Mutating an antibody Fv against a DUF1508 domain-containing protein

The target is a DUF1508 domain-containing protein from Eubacterium, and the binder is an antibody Fv with a heavy chain (H:) and a light chain (L:), each numbered sequentially.

Target sequence: MGYYFVIQKENRKFFFKLIPGNNGSQEIGASIGYDNYCDCKKALEYFKEYVASRKINQNNLCNTKIENIDGKYIFKYFDQEENLLFQRRKLYGKKIYCKDAIDRIYENINAEIRT

Starting binder sequence: VH: DVQLQESGPSLVKPSQTLSLTCSVTGDTNAVPGVSWIRKFPGNRLEYMGYVSREGSTEYNPSLKSRISITRDTSKNQYYLDLNSVTTEDTATYYCANSDYDYWGQGTLVTVSA VL: DIVLTQSPATLSVTPGNSVSLSCRASQSVVNMLHWYQQKSHESPRLLIKAASTRLSGIPSRFSGSGSGTDFTLSINSVETEDFGMYFCQQIFGSHDTFGGGTKLEIK

Computed backbone of the complex, before any changes:
Amino acid sequence: MGYYFVIQKENRKFFFKLIPGNNGSQEIGASIGYDNYCDCKKALEYFKEYVASRKINQNNLCNTKIENIDGKYIFKYFDQEENLLFQRRKLYGKKIYCKDAIDRIYENINAEIRT
Amino acid sequence: DVQLQESGPSLVKPSQTLSLTCSVTGDTNAVPGVSWIRKFPGNRLEYMGYVSREGSTEYNPSLKSRISITRDTSKNQYYLDLNSVTTEDTATYYCANSDYDYWGQGTLVTVSA
Amino acid sequence: DIVLTQSPATLSVTPGNSVSLSCRASQSVVNMLHWYQQKSHESPRLLIKAASTRLSGIPSRFSGSGSGTDFTLSINSVETEDFGMYFCQQIFGSHDTFGGGTKLEIK
């Protein structure tokens, strides 16, 4: 059971998410909300291609920002034009967990898209 | 824990406006918006529309000319107005949160002269 | 509108037997399909979201399957409390639509 991408609808918007295979409710992160499935699907494909293209650079924190919110942490992942592509939505207790999650994104960027 | 409850008149005359209220109690932060759904005699369900807490709306195109869905965030209340009703608008009206895991009990509205 | 066609309209079953309820969409909704149970004088109860994900508190005898245009709700070993109406709903399109329902009744 490995990591997978999935598109889900929440509050009338579509999100692509990266999910560990051991618990479908435990997302690594999610995209911004899209108004329709097609735009979300295109954004997911772009995200996968973009992140895969950055894998060679060895600095997984490039294109990311880790934010401190009252002593807890989330990350945001941007493209070169500063468009927000992907983010952690639940707070982590330690900054290192954001760094670990970013590593999981790179390691699993070729994960299947489940429907 | 979230509860939704519909309220309003049970009888409306043709050509009038049907006005209903959905009151949200409990963990109101778990309800980012409300959808209205109605069930006609004969068990047909129809999505009517949606409003977010921020005021964004979606309407079923079949109702777009006569429906308005609004909210008052200070009261955690959401409102349905359906203009120019006919007897074909007789139905049980429900409100639900945007992900459909919480529903109100429903309120029967009869449109009759 | 995306039309959902549920079949059969009525399904008579002896408790303990298993049944399958069909919902077909007029175009692909991917997996964006929900299943509901509605008993007399109650509001709809969401059973299965996104074709196959059972909500917390729903008995394991309920399961959903399918994708695209063809979807199935299965009930293994029907119990007496399972009788009532079952609806499918798509949330893929520009606005939601519901199927016409299947009535599950005692044989």
């Amino acid at each position: 059971m490995g990591y997978y991408f999935v598109i889900q609808k929440e509050n009338r918007k579509f999100f692509f998410k990266l999910i560990p295979g051991n618990n479908g409710s435990q997302e690594i992160g999610a995209s911004i909300g899209y108004d329709n499935y097609c735009d979300c699907k295109k954004a997911l494909e772009y995200f996968k291609e973009y992140v895969a293209s950055r894998k060679i650079n060895q600095n997984n924190l490039c294109n990311t920002k880790i934010e401190n919110i009252d002593g807890k942490y989330i990350f945001k992942y941007f493209d070169q034009e500063e468009n927000l592509l992907f983010q952690r939505r639940k707070l982590y207790g330690k900054k290192i967990y954001c760094k670990d999650a970013i590593d999981r994104i790179y390691e699993n960027i070729n994960a299947e898209i489940r429907t | 824990d979230v509860q939704l409850q519909e309220s309003g008149p049970s009888l409306v005359k043709p050509s009038q406006t049907l006005s209903l209220t959905c009151s949200v109690t409990g963990d109101t932060n778990a309800v980012p918006g409300v959808s209205w759904i109605r069930k006609f005699p004969g068990n047909r369900l129809e999505y009517m529309g949606y409003v977010s807490r921020e005021g964004s709306t979606e309407y079923n195109p079949s109702l777009k000319s006569r429906i308005s869905i609004t909210r008052d965030t200070s009261k955690n209340q959401y409102y349905l107005d359906l203009n120019s009703v006919t007897t074909e608008d007789t139905a049980t009206y429900y409100c639900a949160n945007s992900d459909y895991d919480y529903w109100g009990q429903g309120t029967l509205v009869t449109v009759s002269a | 509108d995306i039309v959902l066609t549920q079949s059969p309209a009525t399904l008579s079953v002896t408790p303990g037997n298993s049944v399958s309820l069909s919902c077909r969409a007029s175009q692909s909704v991917v997996n964006m399909l929900h299943w509901y149970q509605q008993k007399s004088h109650e509001s709809p109860r969401l059973l299965i979201k996104a074709a196959s994900t059972r909500l917390s508190g729903i008995p394991s005898r309920f399961s959903g399957s399918g994708s695209g245009t063809d979807f199935t709700l299965s009930i293994n070993s029907v119990e007496t409390e399972d009788f009532g109406m079952y609806f499918c709903q798509q949330i893929f399109g520009s606005h939601d639509t519901f199927g016409g329902g299947t009535k599950l009744e005692i044989k």

Every structure here was modelled, and whether a mutation helped, hurt or left binding alone was decided by computation, not by experiment.

The first candidate carried P to L at position H:32 and D to Y at position H:99, and it looked like a far worse predicted binder than the parent sequence. In the parent, H:P32 in CDR-H1 rested against target N11, while the side chain of H:D99 in CDR-H3 hydrogen-bonded to the backbone of N11. With both mutations in place, the model could not settle on a reliable position for the complex, so the new contacts are unknown. Tyrosine is bulkier than aspartate and has no negative charge, which may have cost the bond to N11, but the two mutations cannot be separated. The parent sequence stayed as it was.

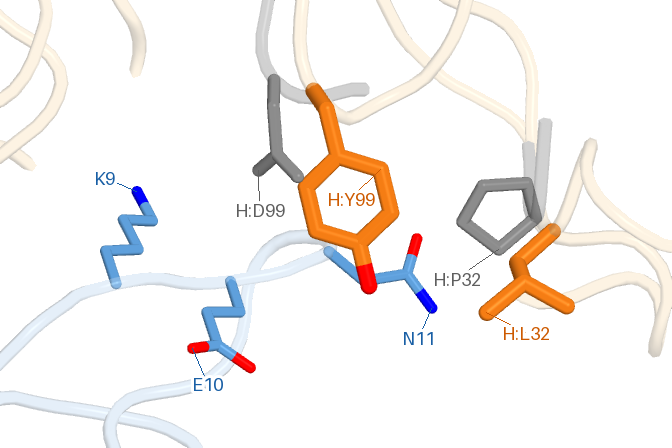
D to Y at position H:99 and P to L at position H:32, with the old side chains in gray, the new ones in orange and target residues K9, E10 and N11 in blue. Each close-up shows one of several predicted models, with close polar atoms joined by dashes; the text follows the consensus of the predictions, so the two can differ.

Here's the takeaway for P to S at position H:32 with H to N at position L:95: binding was predicted to improve. H:S32 gave up the proline's contact and formed a hydrogen bond with target N11, a plausible match between two small polar side chains. L:95, in CDR-L3, had no steady contact with the target before or after. Other contacts moved too. The backbones of L:G93 and L:S94 gained hydrogen bonds to target K9 and R12, while H:Y47 lost its packing against R12, H:Y50 its hydrogen bond to N11, and H:S98 its packing against N11. Both mutations were carried forward into a new parent sequence.

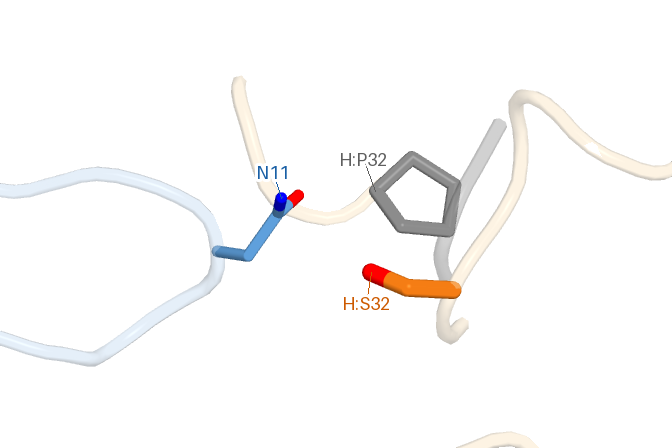
P to S at position H:32, shown beside target residue N11.

Computationally, the binder carrying S to W at position H:98 and N to H at position L:31 bound far less favorably than the parent sequence. H:S98, in CDR-H3, had hydrogen-bonded to target N11; the tryptophan lay against E10 and N11 instead. L:H31, in CDR-L1, kept the asparagine's contact with T115 and added a side-chain hydrogen bond to the backbone of I7. H:Y50 regained its hydrogen bond to N11, but H:D99 lost its own to the N11 backbone. A likely reason is that tryptophan was too large for a spot where serine had fitted closely among polar partners. The parent sequence was kept.

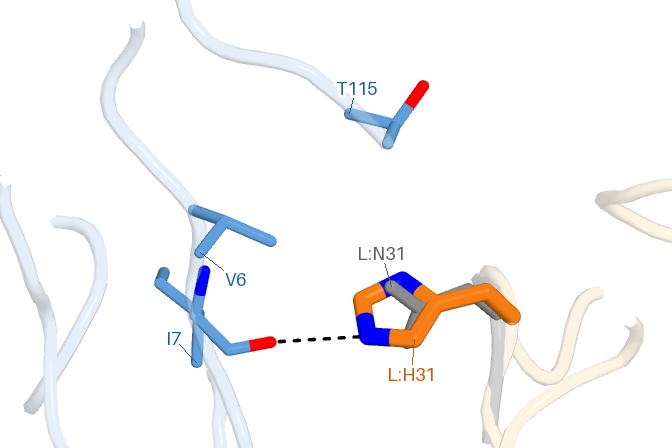
N to H at position L:31, shown with target residues V6, I7 and T115.

The variant with V to I at position L:30 and F to H at position L:92 looked like a far worse predicted binder than the parent sequence. L:I30, in CDR-L1, still touched target Y37 and T115, just as valine had. At L:92, in CDR-L3, the phenylalanine's packing against Y37 disappeared, and the histidine's backbone hydrogen-bonded to K9. Nearby, L:N31 exchanged its contact with T115 for a hydrogen bond to the backbone of I7. Histidine is more polar than phenylalanine and may have been a poorer partner for the ring of Y37. Neither mutation was kept.

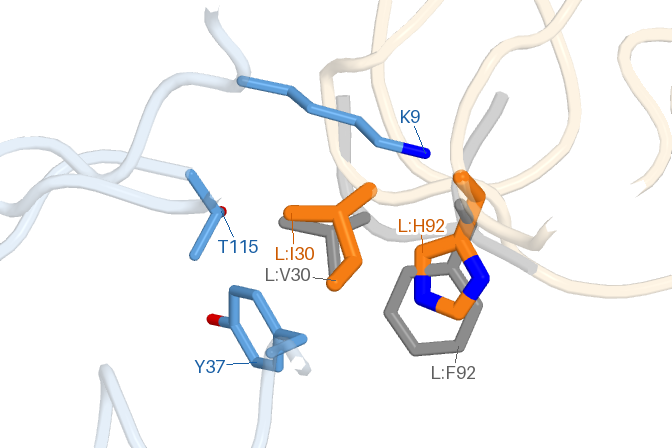
V to I at position L:30 and F to H at position L:92, shown with target residues K9, Y37 and T115.

Here's the takeaway for E to D at position H:58 with S to Y at position L:94: binding was predicted to deteriorate, though less drastically than in the previous candidate. The listed contacts do not show why. H:D58, in CDR-H2, still formed a salt bridge with target R12, and the backbone of L:Y94, in CDR-L3, still hydrogen-bonded to R12. Aspartate is shorter than glutamate, so it may have held the arginine less comfortably, but that is only an inference. The parent sequence did not change.

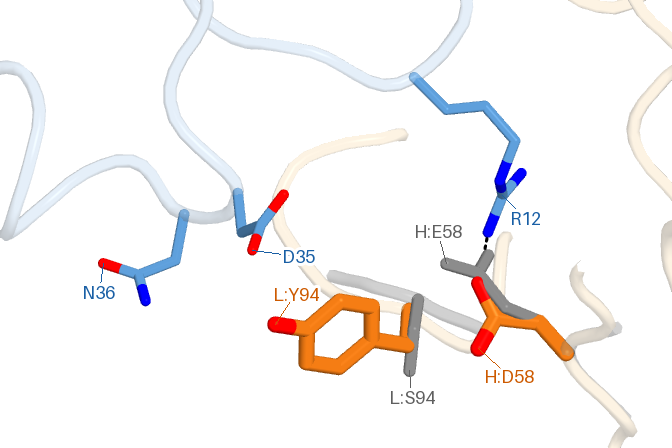
S to Y at position L:94 and E to D at position H:58, shown with target residues R12, D35 and N36.

Computationally, the binder carrying S to Y at position H:32 and M to F at position L:32 bound favorably compared with the parent sequence. H:Y32 replaced the serine's hydrogen bond with packing against the same target residue, N11. In CDR-L1, L:M32 had covered I7, F14 and Y37; L:F32 covered those three and also reached Q8 and K9. The broad aromatic ring probably suited this largely hydrophobic patch, though the share owed to each mutation is unknown. Both entered the new parent sequence.

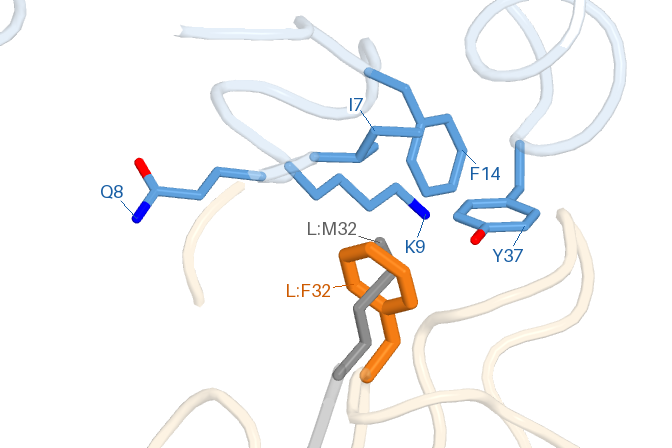
M to F at position L:32, shown with target residues I7, Q8, K9, F14 and Y37.

The variant with Y to P at position H:50, S to T at position H:98 and F to M at position L:32 looked like a far worse predicted binder than the parent sequence. In the parent, H:Y50 in CDR-H2 lay against target R12, H:S98 hydrogen-bonded to N11 and touched R12, and L:F32 covered its five-residue patch. The model gave no trustworthy placement for the candidate, so the fate of these contacts is unclear. Proline has neither the ring nor the hydroxyl of tyrosine, which may have weakened the hold on R12. All three mutations were dropped.

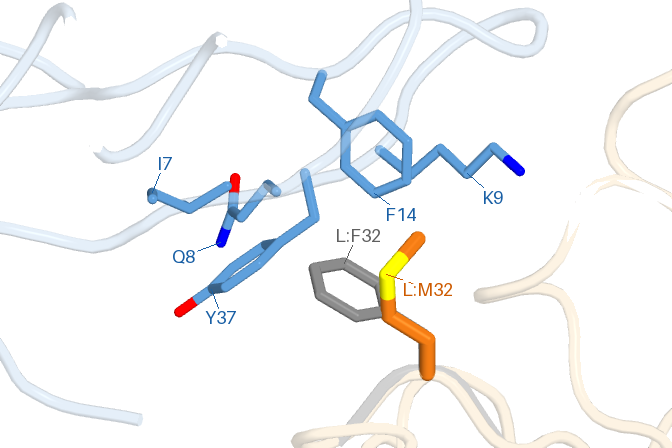
F to M at position L:32, with the variant laid onto the earlier design's pose beside target residues I7, Q8, K9, F14 and Y37.

Here's the takeaway for E to Q at position H:58 with F to Q at position L:32: binding was predicted to deteriorate sharply. At H:58 the salt bridge with target R12 became an ordinary hydrogen bond. At L:32 the contact shrank from I7, Q8, K9, F14 and Y37 to F14 alone. Glutamine has neither a charge to offer the arginine nor a ring to offer the hydrophobic patch, so it probably suited neither place. The parent sequence stood.

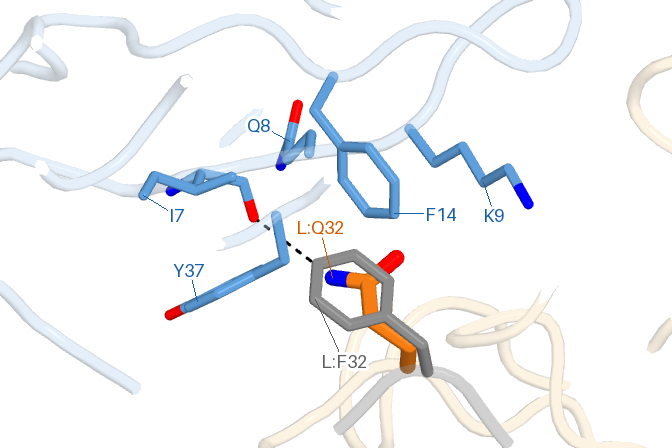
F to Q at position L:32, shown with target residues I7, Q8, K9, F14 and Y37.

Computationally, the binder carrying V to H at position L:30 and F to W at position L:32 bound far less favorably than the parent sequence. L:V30 had rested against target Y37 and T115, next to the patch under L:F32. The candidate's pose was too uncertain to say what the new side chains touched. Both replacements are larger than the originals, so crowding is a possible reason. Neither was carried forward.

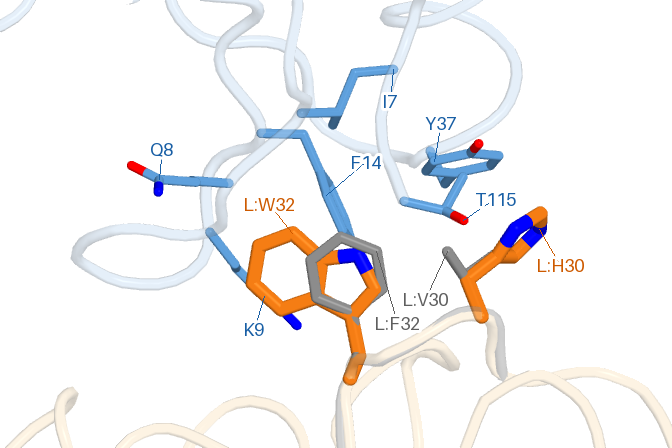
F to W at position L:32 and V to H at position L:30, with the variant laid onto the earlier design's pose beside target residues I7, Q8, K9, F14, Y37 and T115.

The variant with S to T at position H:56, D to E at position H:99 and G to T at position L:93 looked like a better predicted binder than the parent sequence. H:56, in CDR-H2, had no steady contact with the target either way. The side chain of H:E99 kept the hydrogen bond to the backbone of target N11, as might be expected from a residue with the same negative charge. At L:93, in CDR-L3, the glycine's backbone hydrogen bond to K9 gave way to a marginal touch. The contacts therefore do not account for the gain. All three mutations joined the parent sequence.

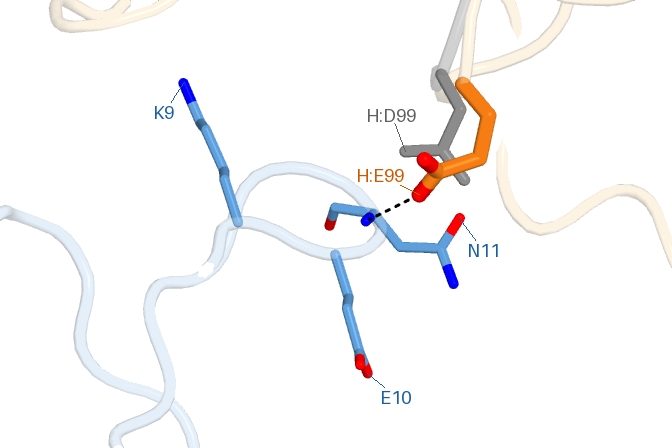
D to E at position H:99, shown with target residues K9, E10 and N11.

Here's the takeaway for Y to M at position H:32 with Y to V at position H:50: binding was predicted to deteriorate sharply. The same neighbors were still touched, with H:M32 against target N11 and H:V50 against R12, so the contact list alone does not explain so large a loss. Valine is much smaller than tyrosine and may have given R12 less surface to rest on. The parent sequence was retained.

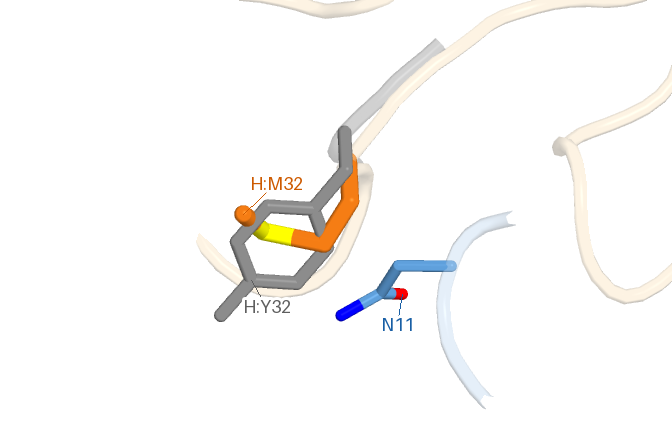
Y to M at position H:32, shown beside target residue N11.

Computationally, the binder carrying Y to D at position H:32, F to V at position L:32 and F to W at position L:92 bound far less favorably than the parent sequence. These positions had supplied the packing against target N11, the five-residue patch and Y37, respectively. No dependable pose emerged, so the replacements' contacts are unknown. Valine is smaller than phenylalanine and probably could not cover the same patch, though three simultaneous mutations leave the cause open. None was kept.

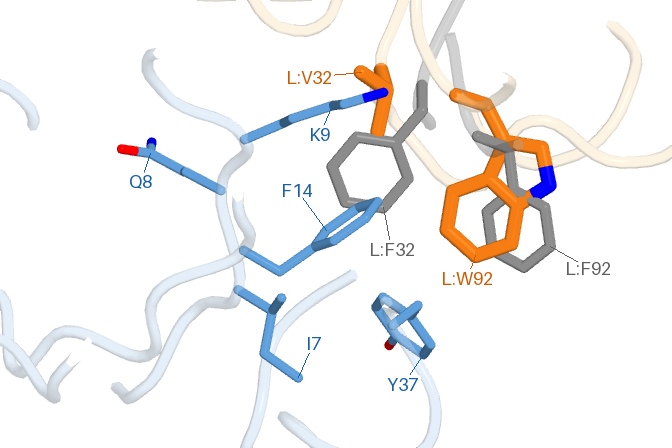
F to V at position L:32 and F to W at position L:92, shown with target residues I7, Q8, K9, F14 and Y37.

The variant with S to H at position H:35 and F to G at position L:92 looked like a far worse predicted binder than the parent sequence. H:S35, in CDR-H1, had made only a fleeting contact with target R12, whereas L:F92 had packed against Y37. The candidate could not be placed with confidence. Glycine has no side chain to set against Y37, which may explain part of the loss. The parent sequence carried on unchanged.

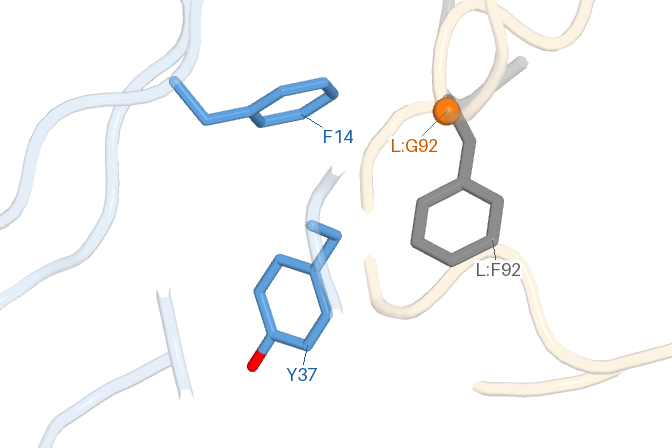
F to G at position L:92, shown with target residues F14 and Y37.

Here's the takeaway for S to A at position H:35 with F to T at position L:92: binding was predicted to deteriorate sharply. H:A35 lost the serine's slight contact with target R12. L:T92 no longer packed against Y37 and only grazed F14. Threonine is small and lacks an aromatic ring, so it was probably a weak substitute there, although the pair was not tested apart. Both mutations were set aside.

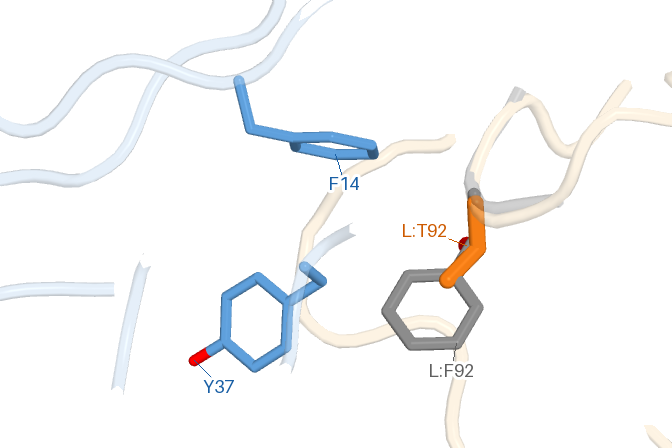
F to T at position L:92, shown with target residues F14 and Y37.

Computationally, the binder carrying V to L at position L:30, T to D at position L:93 and S to F at position L:94 bound far less favorably than the parent sequence. L:L30 kept its contact with target Y37 but lost T115. L:D93 touched K9 as lightly as threonine had, and the backbone of L:F94 still hydrogen-bonded to R12. The whole binder also shifted on the target. Added bulk at L:30 and L:94 may have forced that shift, but the contacts cannot settle it. The parent sequence was not altered.

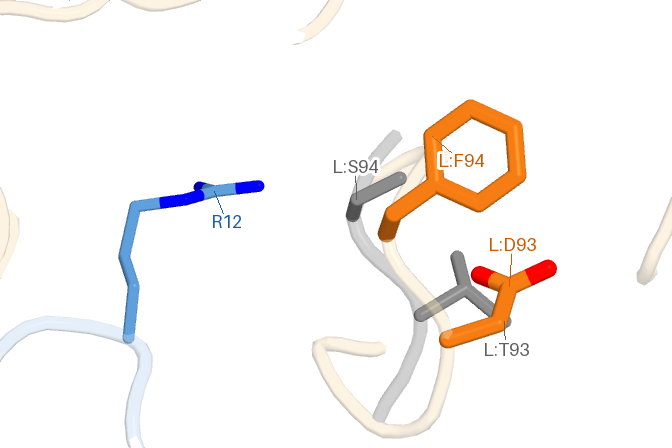
S to F at position L:94 and T to D at position L:93, shown beside target residue R12.

The overall best was therefore the candidate that introduced T at H:56, E at H:99 and T at L:93, on top of Y at H:32, F at L:32 and N at L:95. It was predicted to bind far better than the starting design, with a confidently modelled interface.

Best binder sequence: VH: DVQLQESGPSLVKPSQTLSLTCSVTGDTNAVYGVSWIRKFPGNRLEYMGYVSREGTTEYNPSLKSRISITRDTSKNQYYLDLNSVTTEDTATYYCANSEYDYWGQGTLVTVSA VL: DIVLTQSPATLSVTPGNSVSLSCRASQSVVNFLHWYQQKSHESPRLLIKAASTRLSGIPSRFSGSGSGTDFTLSINSVETEDFGMYFCQQIFTSNDTFGGGTKLEIK

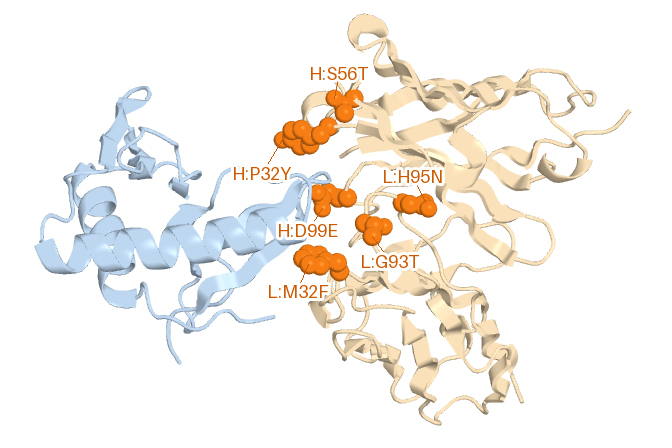
The whole final complex, with the target in pale blue, the binder in pale orange and the side chains that differ from the start as orange spheres.

The predictions favor a binder that meets this target in two ways. Around target N11 and R12 it needs charge and polarity. H:E58 and L:D96 formed salt bridges with R12, and both replacements at H:58, D and Q, came in candidates that fared worse; L:D96 was never varied. H:Y50 is best left as a tyrosine against R12, since P and V both appeared in far worse candidates. At H:98 a small serine is favored over W or T, and at H:99 an acidic side chain, D or E, over Y. H:32 was less clear-cut: P, S and Y all served in parent sequences, while L, M and D appeared only in losing sets.

Around target I7, F14 and Y37 it needs hydrophobic surface. F is the favored residue at L:32, where M, Q, W and V all came in far worse candidates, although M had served in earlier parents. L:F92 should stay, since H, W, G and T all accompanied large predicted losses. Valine is the safest choice at L:30, and bulky aromatics at L:94 are best avoided. The mutations at H:56, L:93 and L:95 came with gains, but their contacts do not show why. Since mutations were always tested in groups, each of these lessons is a well-supported guess about a position, not an isolated effect.